Target: UPF0311 protein SAMN04487902_104264 from Bacteroidota, possibly a single domain of it: MKKLLFTALLTALTLNVSAQSYPPKFTPELEFALQLKVTLGEAFGIDNTQHGRRTVIPITGGTFEGPLLKGTIINGGADYQLNTENRTELEAIYCIKTDDGIYIHVRNRGIIANGKDADGKPSFYFRAAPQFEAPADSKYGWLNNALFVCAPEFSSEFKGIVLNVWKVK

Starting nanobody (VHH), numbered sequentially along the chain: EVQLVESGGGLVQAGGSLGLSCSASGLAFSLSSMGWYRQAPGKQREFVARIEPDGRTDYADTVKGRFTISRDNAKNTVYLQMNSLKPEDTAVYYCSSDLVNSREYWGQGTLVTVSS

Predicted starting complex, target first:
């Protein structure tokens, strides 16, 4: 009796030691920050560089809007893409101006990857992580102290690119 | 400068197949909606097919099930595979870009003739 109960208790304790579950209980969340509607100029390319094809896409303007900021996109930046066979690295460098006159610098790095899903159908991955530089003593200084993620929204109504940005909580 | 250059047009018998391609330069291809339109003699230009950067497609009812649009973002190229061709498919086929640079861009076109 005592040996059988002791063995059963040890077996129950060993069966309770399981692999870690996924995802972890503490999971980051996303909070919508802003949408950018970006107008683009004529792209040009530099073929056969030591890193692949460089595609430069001028940024000519547009607007942005979110719950805490809105304004215009400054003409003169660009997306400096690096194209390889099934993958593009993007790096858009530009400024925005809030309606109350504050300039904010933006560096948006991301990945565009083409492939196939589990069913063999074409897949498309476009995600980025913008970094912001706002005056720290402005009401926009919170942009400096968070990580952000970005995804495109494709629409026939806007001639340009629509980018949705979320703060990682 | 944006350039869209079609190729693959020609003469084909009814019931046959033909593949068109369009090479693009001077635009952000991997971000662009690409499409095919056609214009038969004496008719207005009509929509044929469109493909979004994420691979979503749309087709005119008259070509559904016979035509397939596809894209290769690494080659800056969009394709139109045309099967079960009919004399009514005879037209000049144009490549287009609808949603980049605040304007539409068009190729010069490639003639497809379907004989009975």
């Amino acid at each position: 009796m005592k040996k059988l109960l002791f063995t059963a208790l040890l077996t129950a304790l060993t069966l309770n030691v399981s692999a870690q579950s996924y995802p972890p209980k503490f999971t980051p969340e996303l909070e919508f920050a802003l949408q950018l509607k970006v107008t683009l100029g004529e792209a040009f390319g530099i073929d056969n560089t030591q890193h692949g094809r460089r595609t430069v896409i001028p940024i000519t303007g547009g607007t942005f809007e979110g719950p805490l900021l809105k304004g215009t996109i400054i003409n003169g930046g660009a997306d400096y893409q690096l194209n390889t066979e099934n993958r593009t690295e993007l790096e858009a460098i530009y400024c925005i101006k809030t309606d109350d006159g504050i300039y904010i610098h933006v560096r948006n790095r991301g990945i565009i990857a083409n492939g196939k899903d589990a069913d063999g159908k074409p897949s498309f991955y476009f995600r980025a992580a913008p970094q912001f530089e706002a005056p720290a003593d402005s009401k926009y200084g919170w942009l400096n102290n968070a990580l952000f993620v970005c995804a495109p929204e494709f629409s026939s109504e806007f001639k340009g690119i629509v980018l949705n940005v979320w703060k990682v909580k | 400068e944006v350039q869209l250059v079609e190729s693959g047009g020609g003469l084909v018998q009814a019931g046959g197949s033909l593949g068109l391609s369009c090479s693009a330069s001077g635009l952000a291809f991997s971000l662009s909606s690409m499409g095919w339109y056609r214009q038969a003699p004496g008719k207005q230009r009509e929509f044929v097919a469109r493909i979004e950067p994420d691979g979503r497609t749309d087709y005119a009812d008259t070509v559904k099930g016979r035509f397939t649009i596809s894209r290769d973002n690494a080659k800056n190229t969009v394709y139109l595979q045309m099967n079960s061709l009919k004399p009514e498919d005879t037209a000049v086929y144009y490549c287009s870009s609808d949603l980049v640079n605040s304007r539409e861009y068009w190729g010069q076109g490639t003639l497809v003739t379907v004989s009975s």

All structures and binding effects here were predicted rather than measured, and may be mistaken.

## Mutant 1: R103G

The starting nanobody was the first template. R103G removed a CDR3 arginine that had no lasting contact with the target. The change was computed to be neutral and was not kept. Gly103 made no steady contact either, suggesting that this side chain mattered little in that pose. Elsewhere, binder Glu1 gained a backbone hydrogen bond to target Glu42.

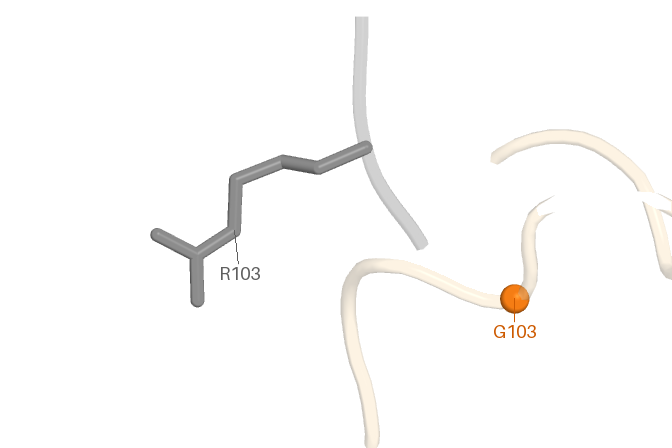
R103G, with the old residue gray and the new one orange; target residues, blue in close-ups, are too distant to appear. Here and below, any dashes link polar atoms that lie close in one sampled model; the text goes by what most predictions agree on, which may be fewer bonds.

## Mutant 2: D54K

D54K reversed the charge of CDR2 Asp54, which rested against target Phe124. It was computed to be unfavorable, and the mutant could not be placed reliably on the target. A short, acidic side chain may have suited the loop's shape beside that aromatic ring better than a long, basic one.

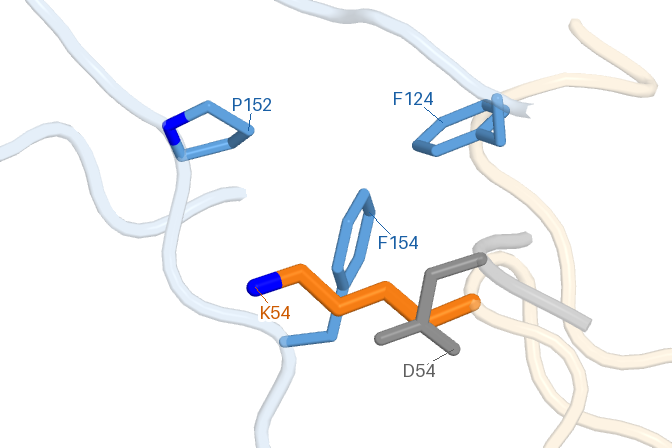
D54K beside target Phe124, Pro152 and Phe154.

## Mutant 3: D54P/N101R

D54P/N101R put proline in place of the aspartate against target Phe124, and arginine in place of CDR3 Asn101, which had no steady partner. Together they were computed to be unfavorable, with no dependable pose. Proline might have distorted CDR2, but the two effects could not be separated.

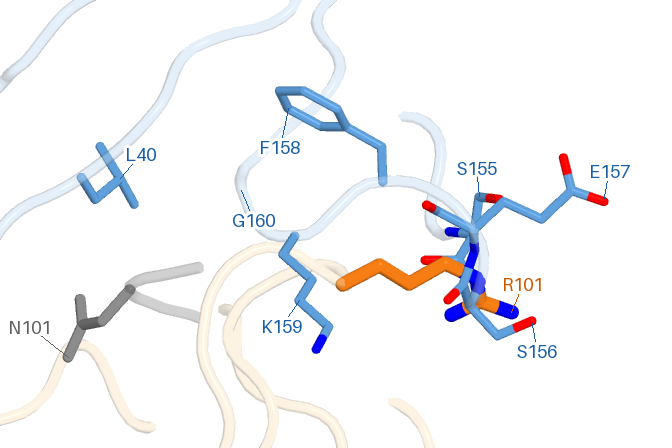
N101R overlaid on the template's pose, near target Leu40 and Ser155 through Gly160.

## Mutant 4: D98Y

CDR3 Asp98 made no consistent contact with the target. Replacing it with a large aromatic residue, D98Y, was computed to be unfavorable. The binding mode became uncertain, and the contacts offered no explanation.

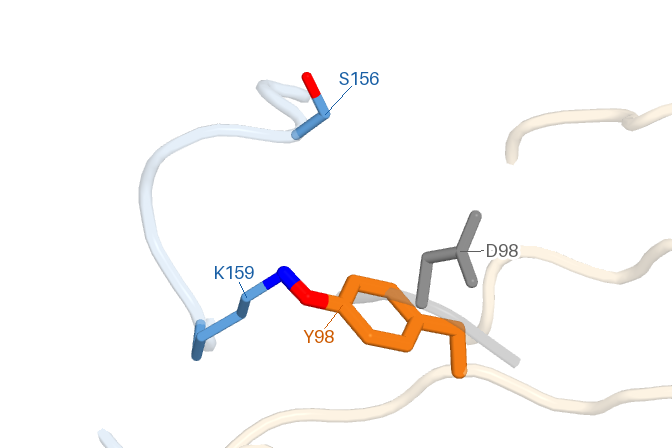
D98Y with target Ser156 and Lys159.

## Mutant 5: S30Y

S30Y enlarged a CDR1 serine that only grazed target Gln81, Ile112 and Phe124. This was computed to be strongly unfavorable. No convincing pose emerged, possibly because a space that accommodated serine could not hold a tyrosine ring.

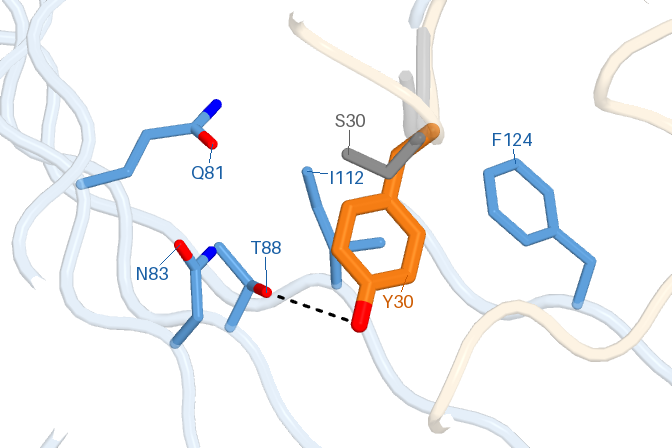
S30Y among target Gln81, Asn83, Thr88, Ile112 and Phe124.

## Mutant 6: D54Y/N101T

D54Y/N101T made the CDR2 residue against target Phe124 aromatic and swapped the unengaged binder Asn101 for threonine. The pair was computed to be unfavorable and left the complex poorly defined. Loss of binder Asp54 was a plausible cause, given D54K, although threonine may have contributed.

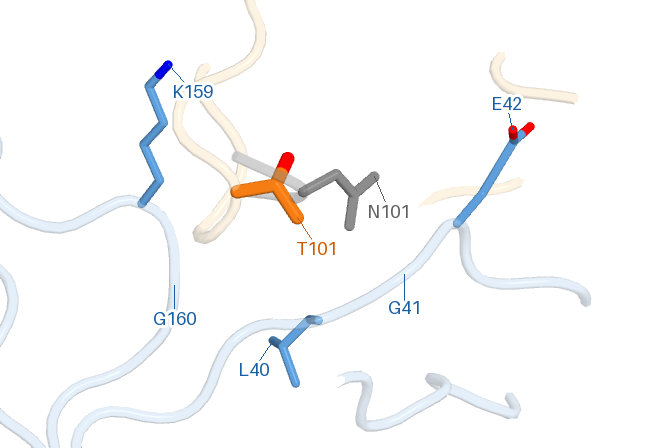
N101T near target Leu40, Gly41, Glu42, Lys159 and Gly160.

## Mutant 7: P53Y

P53Y replaced the CDR2 proline that lay against target Phe124 and Phe154. Its computed effect was negligible, so the template stayed. The nanobody shifted, bringing its Tyr53 onto target Phe126 and Pro152. Binder Ser30 gained a hydrogen bond to target Gln81, while binder Asn73 lost its bond to target Asn114. These gains and losses probably canceled out.

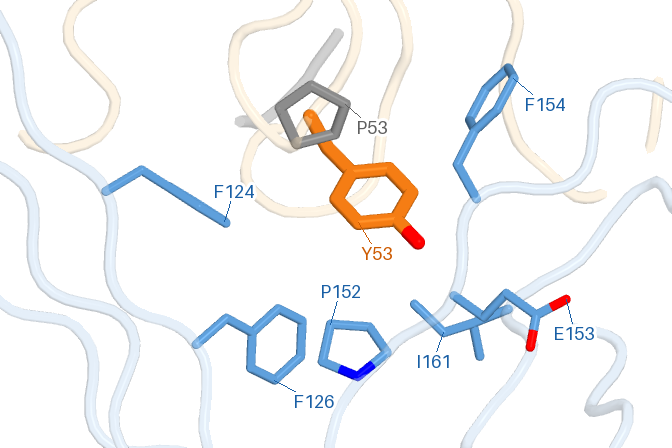
P53Y with target Phe124, Phe126, Pro152 and Phe154.

## Mutant 8: S102Y

S102Y introduced a ring where CDR3 Ser102 brushed target Lys159. The change was computed to be unfavorable. The mutant had no trustworthy pose, so crowding by the larger side chain was only a tentative explanation.

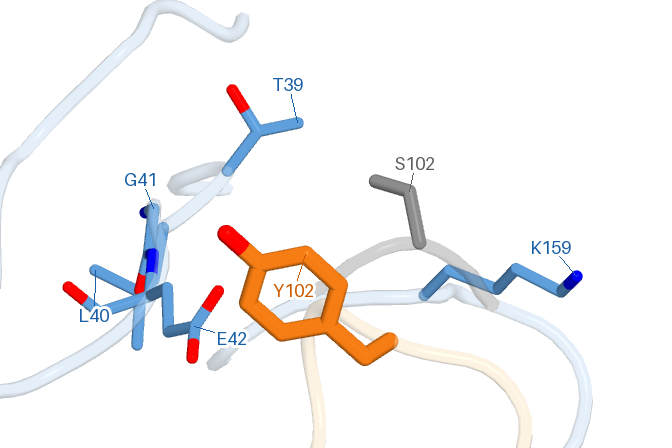
S102Y beside target Thr39 through Glu42 and Lys159.

## Mutant 9: D54M/E104Q

D54M/E104Q exchanged the aspartate on target Phe124 for a flexible hydrophobic residue and neutralized CDR3 Glu104, which had no regular contact. The combination was computed to be unfavorable, and its placement was unclear. This fitted a preference for aspartate at binder position 54, though Gln104 was not tested alone.

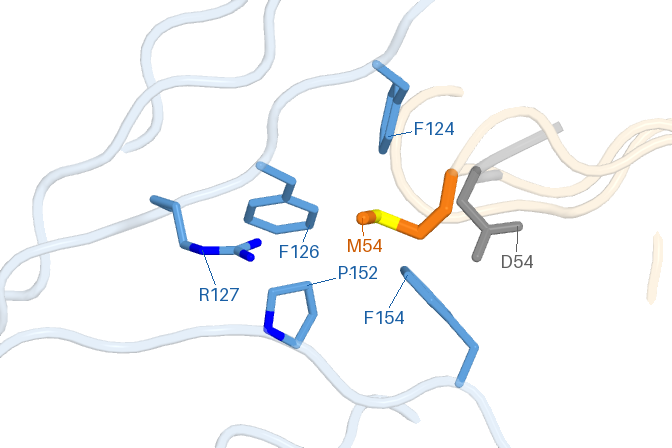
D54M near target Phe124, Phe126, Arg127, Pro152 and Phe154.

## Mutant 10: G26A

G26A added a methyl group to CDR1 Gly26, which lightly touched target Ala43. It was computed to make little difference and was dropped. Binder Ala26 just reached target Arg53, and framework Ala74 lost its packing against target Glu85. The methyl apparently buried too little surface to matter.

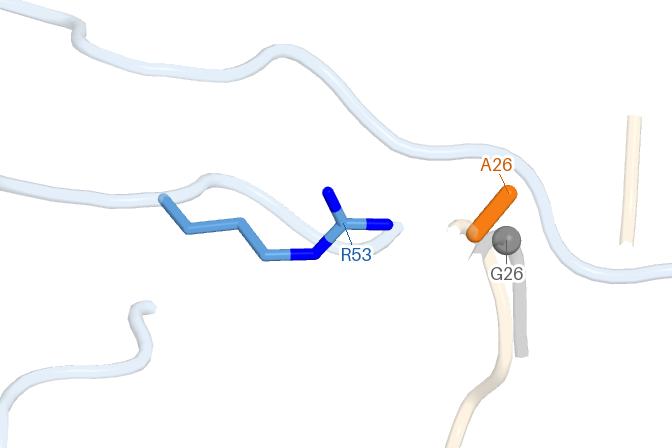
G26A next to target Arg53.

## Mutant 11: L31F

L31F placed a larger, aromatic side chain at CDR1 Leu31, which sat against target Ile112 and Phe126. The change was computed to be favorable, and this mutant became the template. In a shifted pose, binder Phe31 contacted target Leu40, Ile57, Phe126 and Ile161. Target Lys159 also gained a salt bridge with binder Asp98 and packing from binder Ser102. The ring probably spanned this broad hydrophobic patch on the target's strands more fully than leucine had.

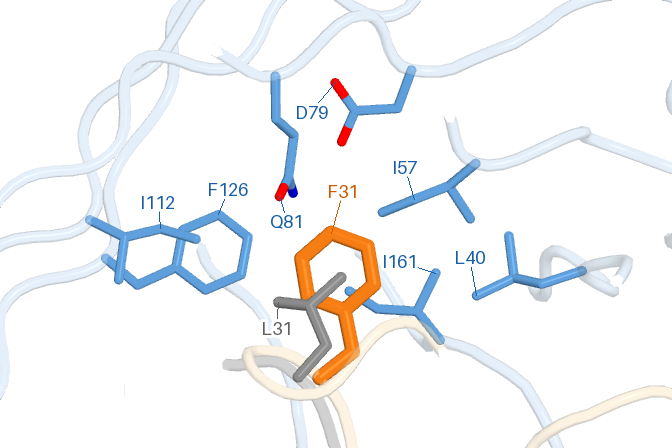
L31F among target Leu40, Ile57, Ile112, Phe126 and Ile161.

## Mutant 12: S32Y

On the L31F template, S32Y altered the neighboring CDR1 serine, which had no stable target contact. It was computed to be unfavorable. Tyr32 only skimmed target Leu40 and Ile57, while binder Gly26 lost a backbone-to-backbone hydrogen bond with target Ala43 and binder Asp98 lost its salt bridge to target Lys159. The added bulk seemed to cost polar contacts while supplying little packing.

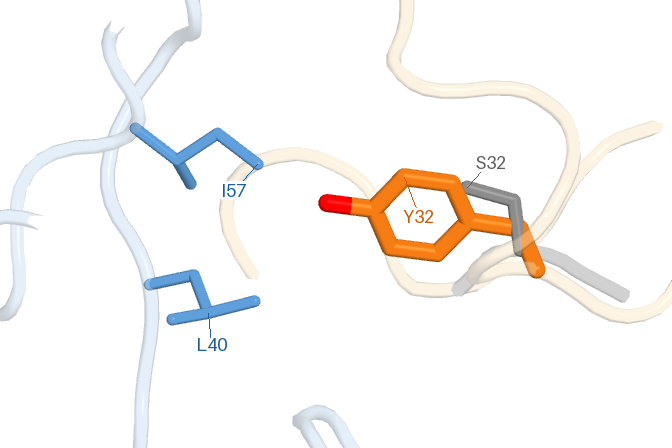
S32Y with target Leu40 and Ile57.

## Mutant 13: S102L

CDR3 Ser102 now leaned on target Lys159, and S102L made it larger and hydrophobic. The computed effect was unfavorable. Leu102 lay against target Glu42 instead, binder Val2 lost its contact with that glutamate, and the backbone bond between binder Gly26 and target Ala43 disappeared. Together with S102Y, this suggested that a small polar residue best suited these charged surroundings.

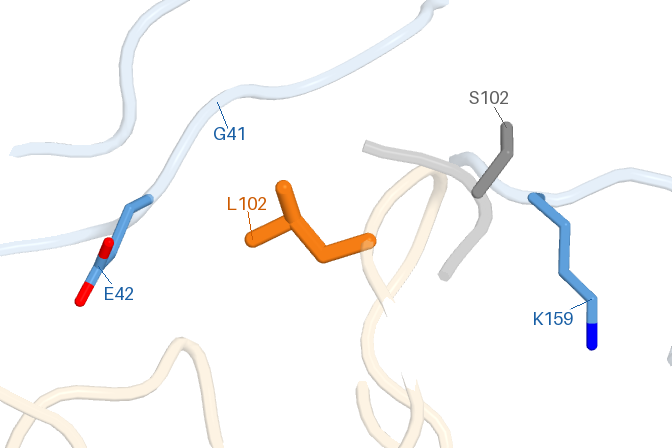
S102L near target Gly41, Glu42 and Lys159.

## Mutant 14: A28S/R56D

A28S/R56D added a hydroxyl to CDR1 Ala28, which touched target Ile57, and reversed the charge of CDR2 Arg56, which hydrogen-bonded to the backbone of target Phe154. The pair was computed to be favorable and joined L31F in the template.

Binder Ser28 settled against target Thr55 and hydrogen-bonded to target Gln81 and Asn83, whereas binder Asp56 had no steady partner. As the pose shifted, binder Ser30 gained a hydrogen bond to target Asn114, and binder Glu52 met target Phe154. The binder gave up Val2 packing on target Glu42, the Gly26 backbone bond to target Ala43 and the Asp98 salt bridge to target Lys159. Pairing a small hydroxyl with the target's amides may have driven the gain, but neither change was tested alone.

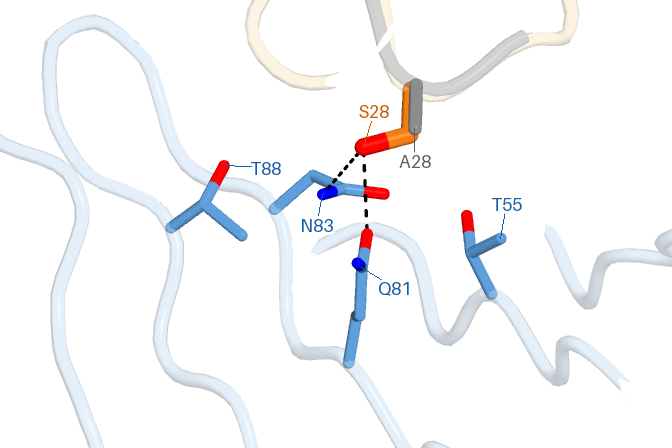
A28S beside target Thr55, Gln81, Asn83 and Thr88.

## Mutant 15: S28Y

S28Y replaced the new serine that engaged target Thr55, Gln81 and Asn83. It was computed to be unfavorable by a wide margin. Tyr28 contacted target Ala43 without the serine's hydrogen bonds, and binder Phe31 lost packing against target Leu90. Tyrosine was probably too long to put its hydroxyl in the same place, and may have disturbed the seating of CDR1.

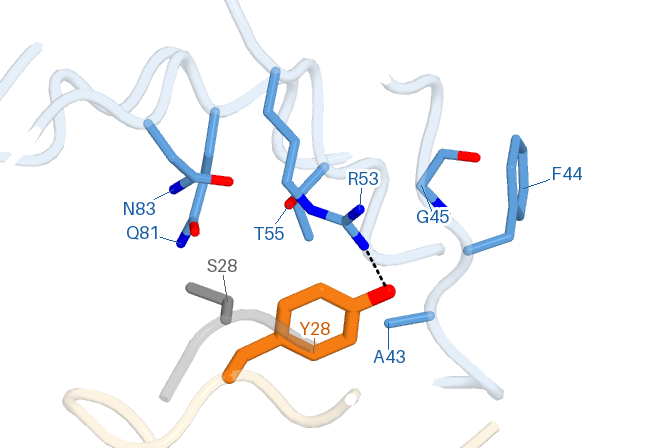
S28Y with target Ala43, Arg53, Thr55, Gln81 and Asn83.

## Mutant 16: V100I

V100I lengthened the CDR3 valine resting on target Gly160. The change was computed to be roughly neutral, and valine was retained. Ile100 touched target Phe154, Gly160 and Ile161 and shared a backbone hydrogen bond with that glycine. The contacts did not explain why broader packing brought no advantage.

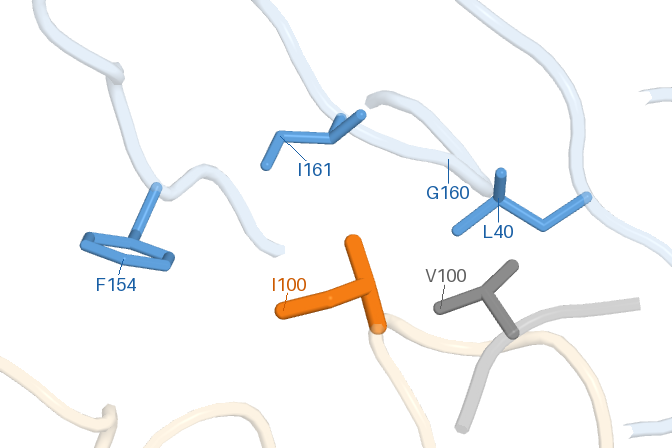
V100I near target Leu40, Phe154, Gly160 and Ile161.

## Mutant 17: T57P

T57P put proline at CDR2 Thr57, which had no persistent target contact. It was computed to be favorable and was carried forward. Pro57 made no steady contact either, so any explanation was indirect: proline restricts the backbone and might have steadied CDR2.

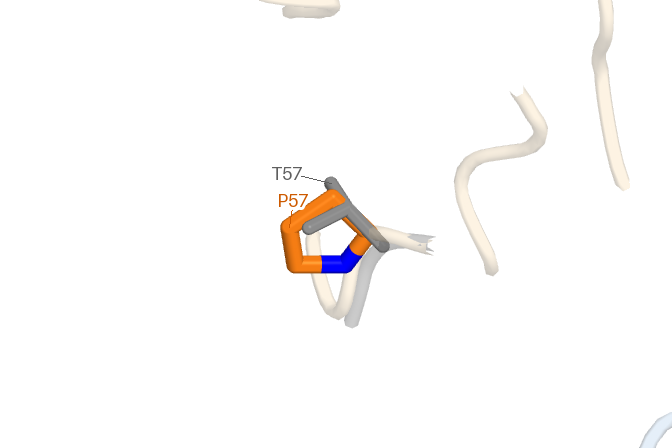
T57P, with no target residue close enough to show.

## What the predictions favored

The best design carried A28S/L31F/R56D/T57P. It was computed to be far more favorable than the starting nanobody, with moderate confidence in the modeled interface.

Final sequence: EVQLVESGGGLVQAGGSLGLSCSASGLSFSFSSMGWYRQAPGKQREFVARIEPDGDPDYADTVKGRFTISRDNAKNTVYLQMNSLKPEDTAVYYCSSDLVNSREYWGQGTLVTVSS

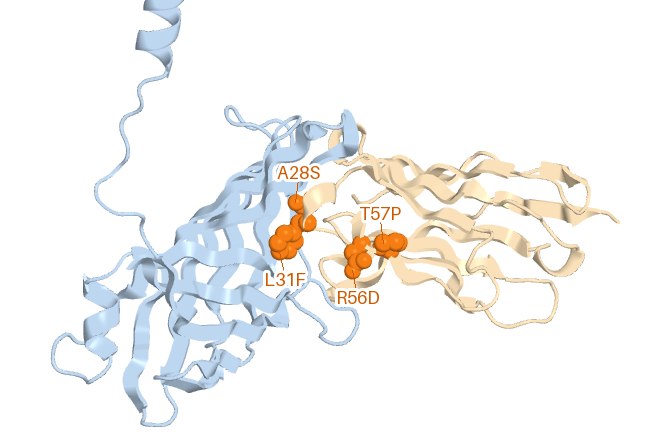
The final complex, with the target pale blue, the binder pale orange and the changed side chains as orange spheres.

The predictions favored a CDR1 with a large hydrophobic anchor and small polar neighbors. Binder Phe31 covered target Leu40, Ile57, Leu90, Ile112, Phe126 and Ile161. Binder Ser28 hydrogen-bonded to target Gln81 and Asn83, binder Ser30 and framework Asn73 to target Asn114, and the binder's Gly26 backbone to target Arg53.

In CDR2, Glu52, Pro53 and Asp54 covered the aromatic patch formed by target Phe124 and Phe154, and proline was preferred at position 57, away from direct contact. In CDR3, aliphatic Leu99 met target Ala43 and Ile57, while Val100, where isoleucine served about equally, met target Gly160 and Ile161. Binder Asn101 bonded to the backbone of target Ser155 and Phe158, and binder Arg103, dispensable in the starting pose, formed a salt bridge with target Glu42.

The predictions argued most strongly against tyrosine at binder positions 28 and 30, and also against it at 32 and 98 and against bulky residues at 102. They favored keeping Asp54, although only its change to lysine was tested alone. Overall, they favored aromatic bulk on the target's hydrophobic patch, with short hydrogen-bonding side chains around it.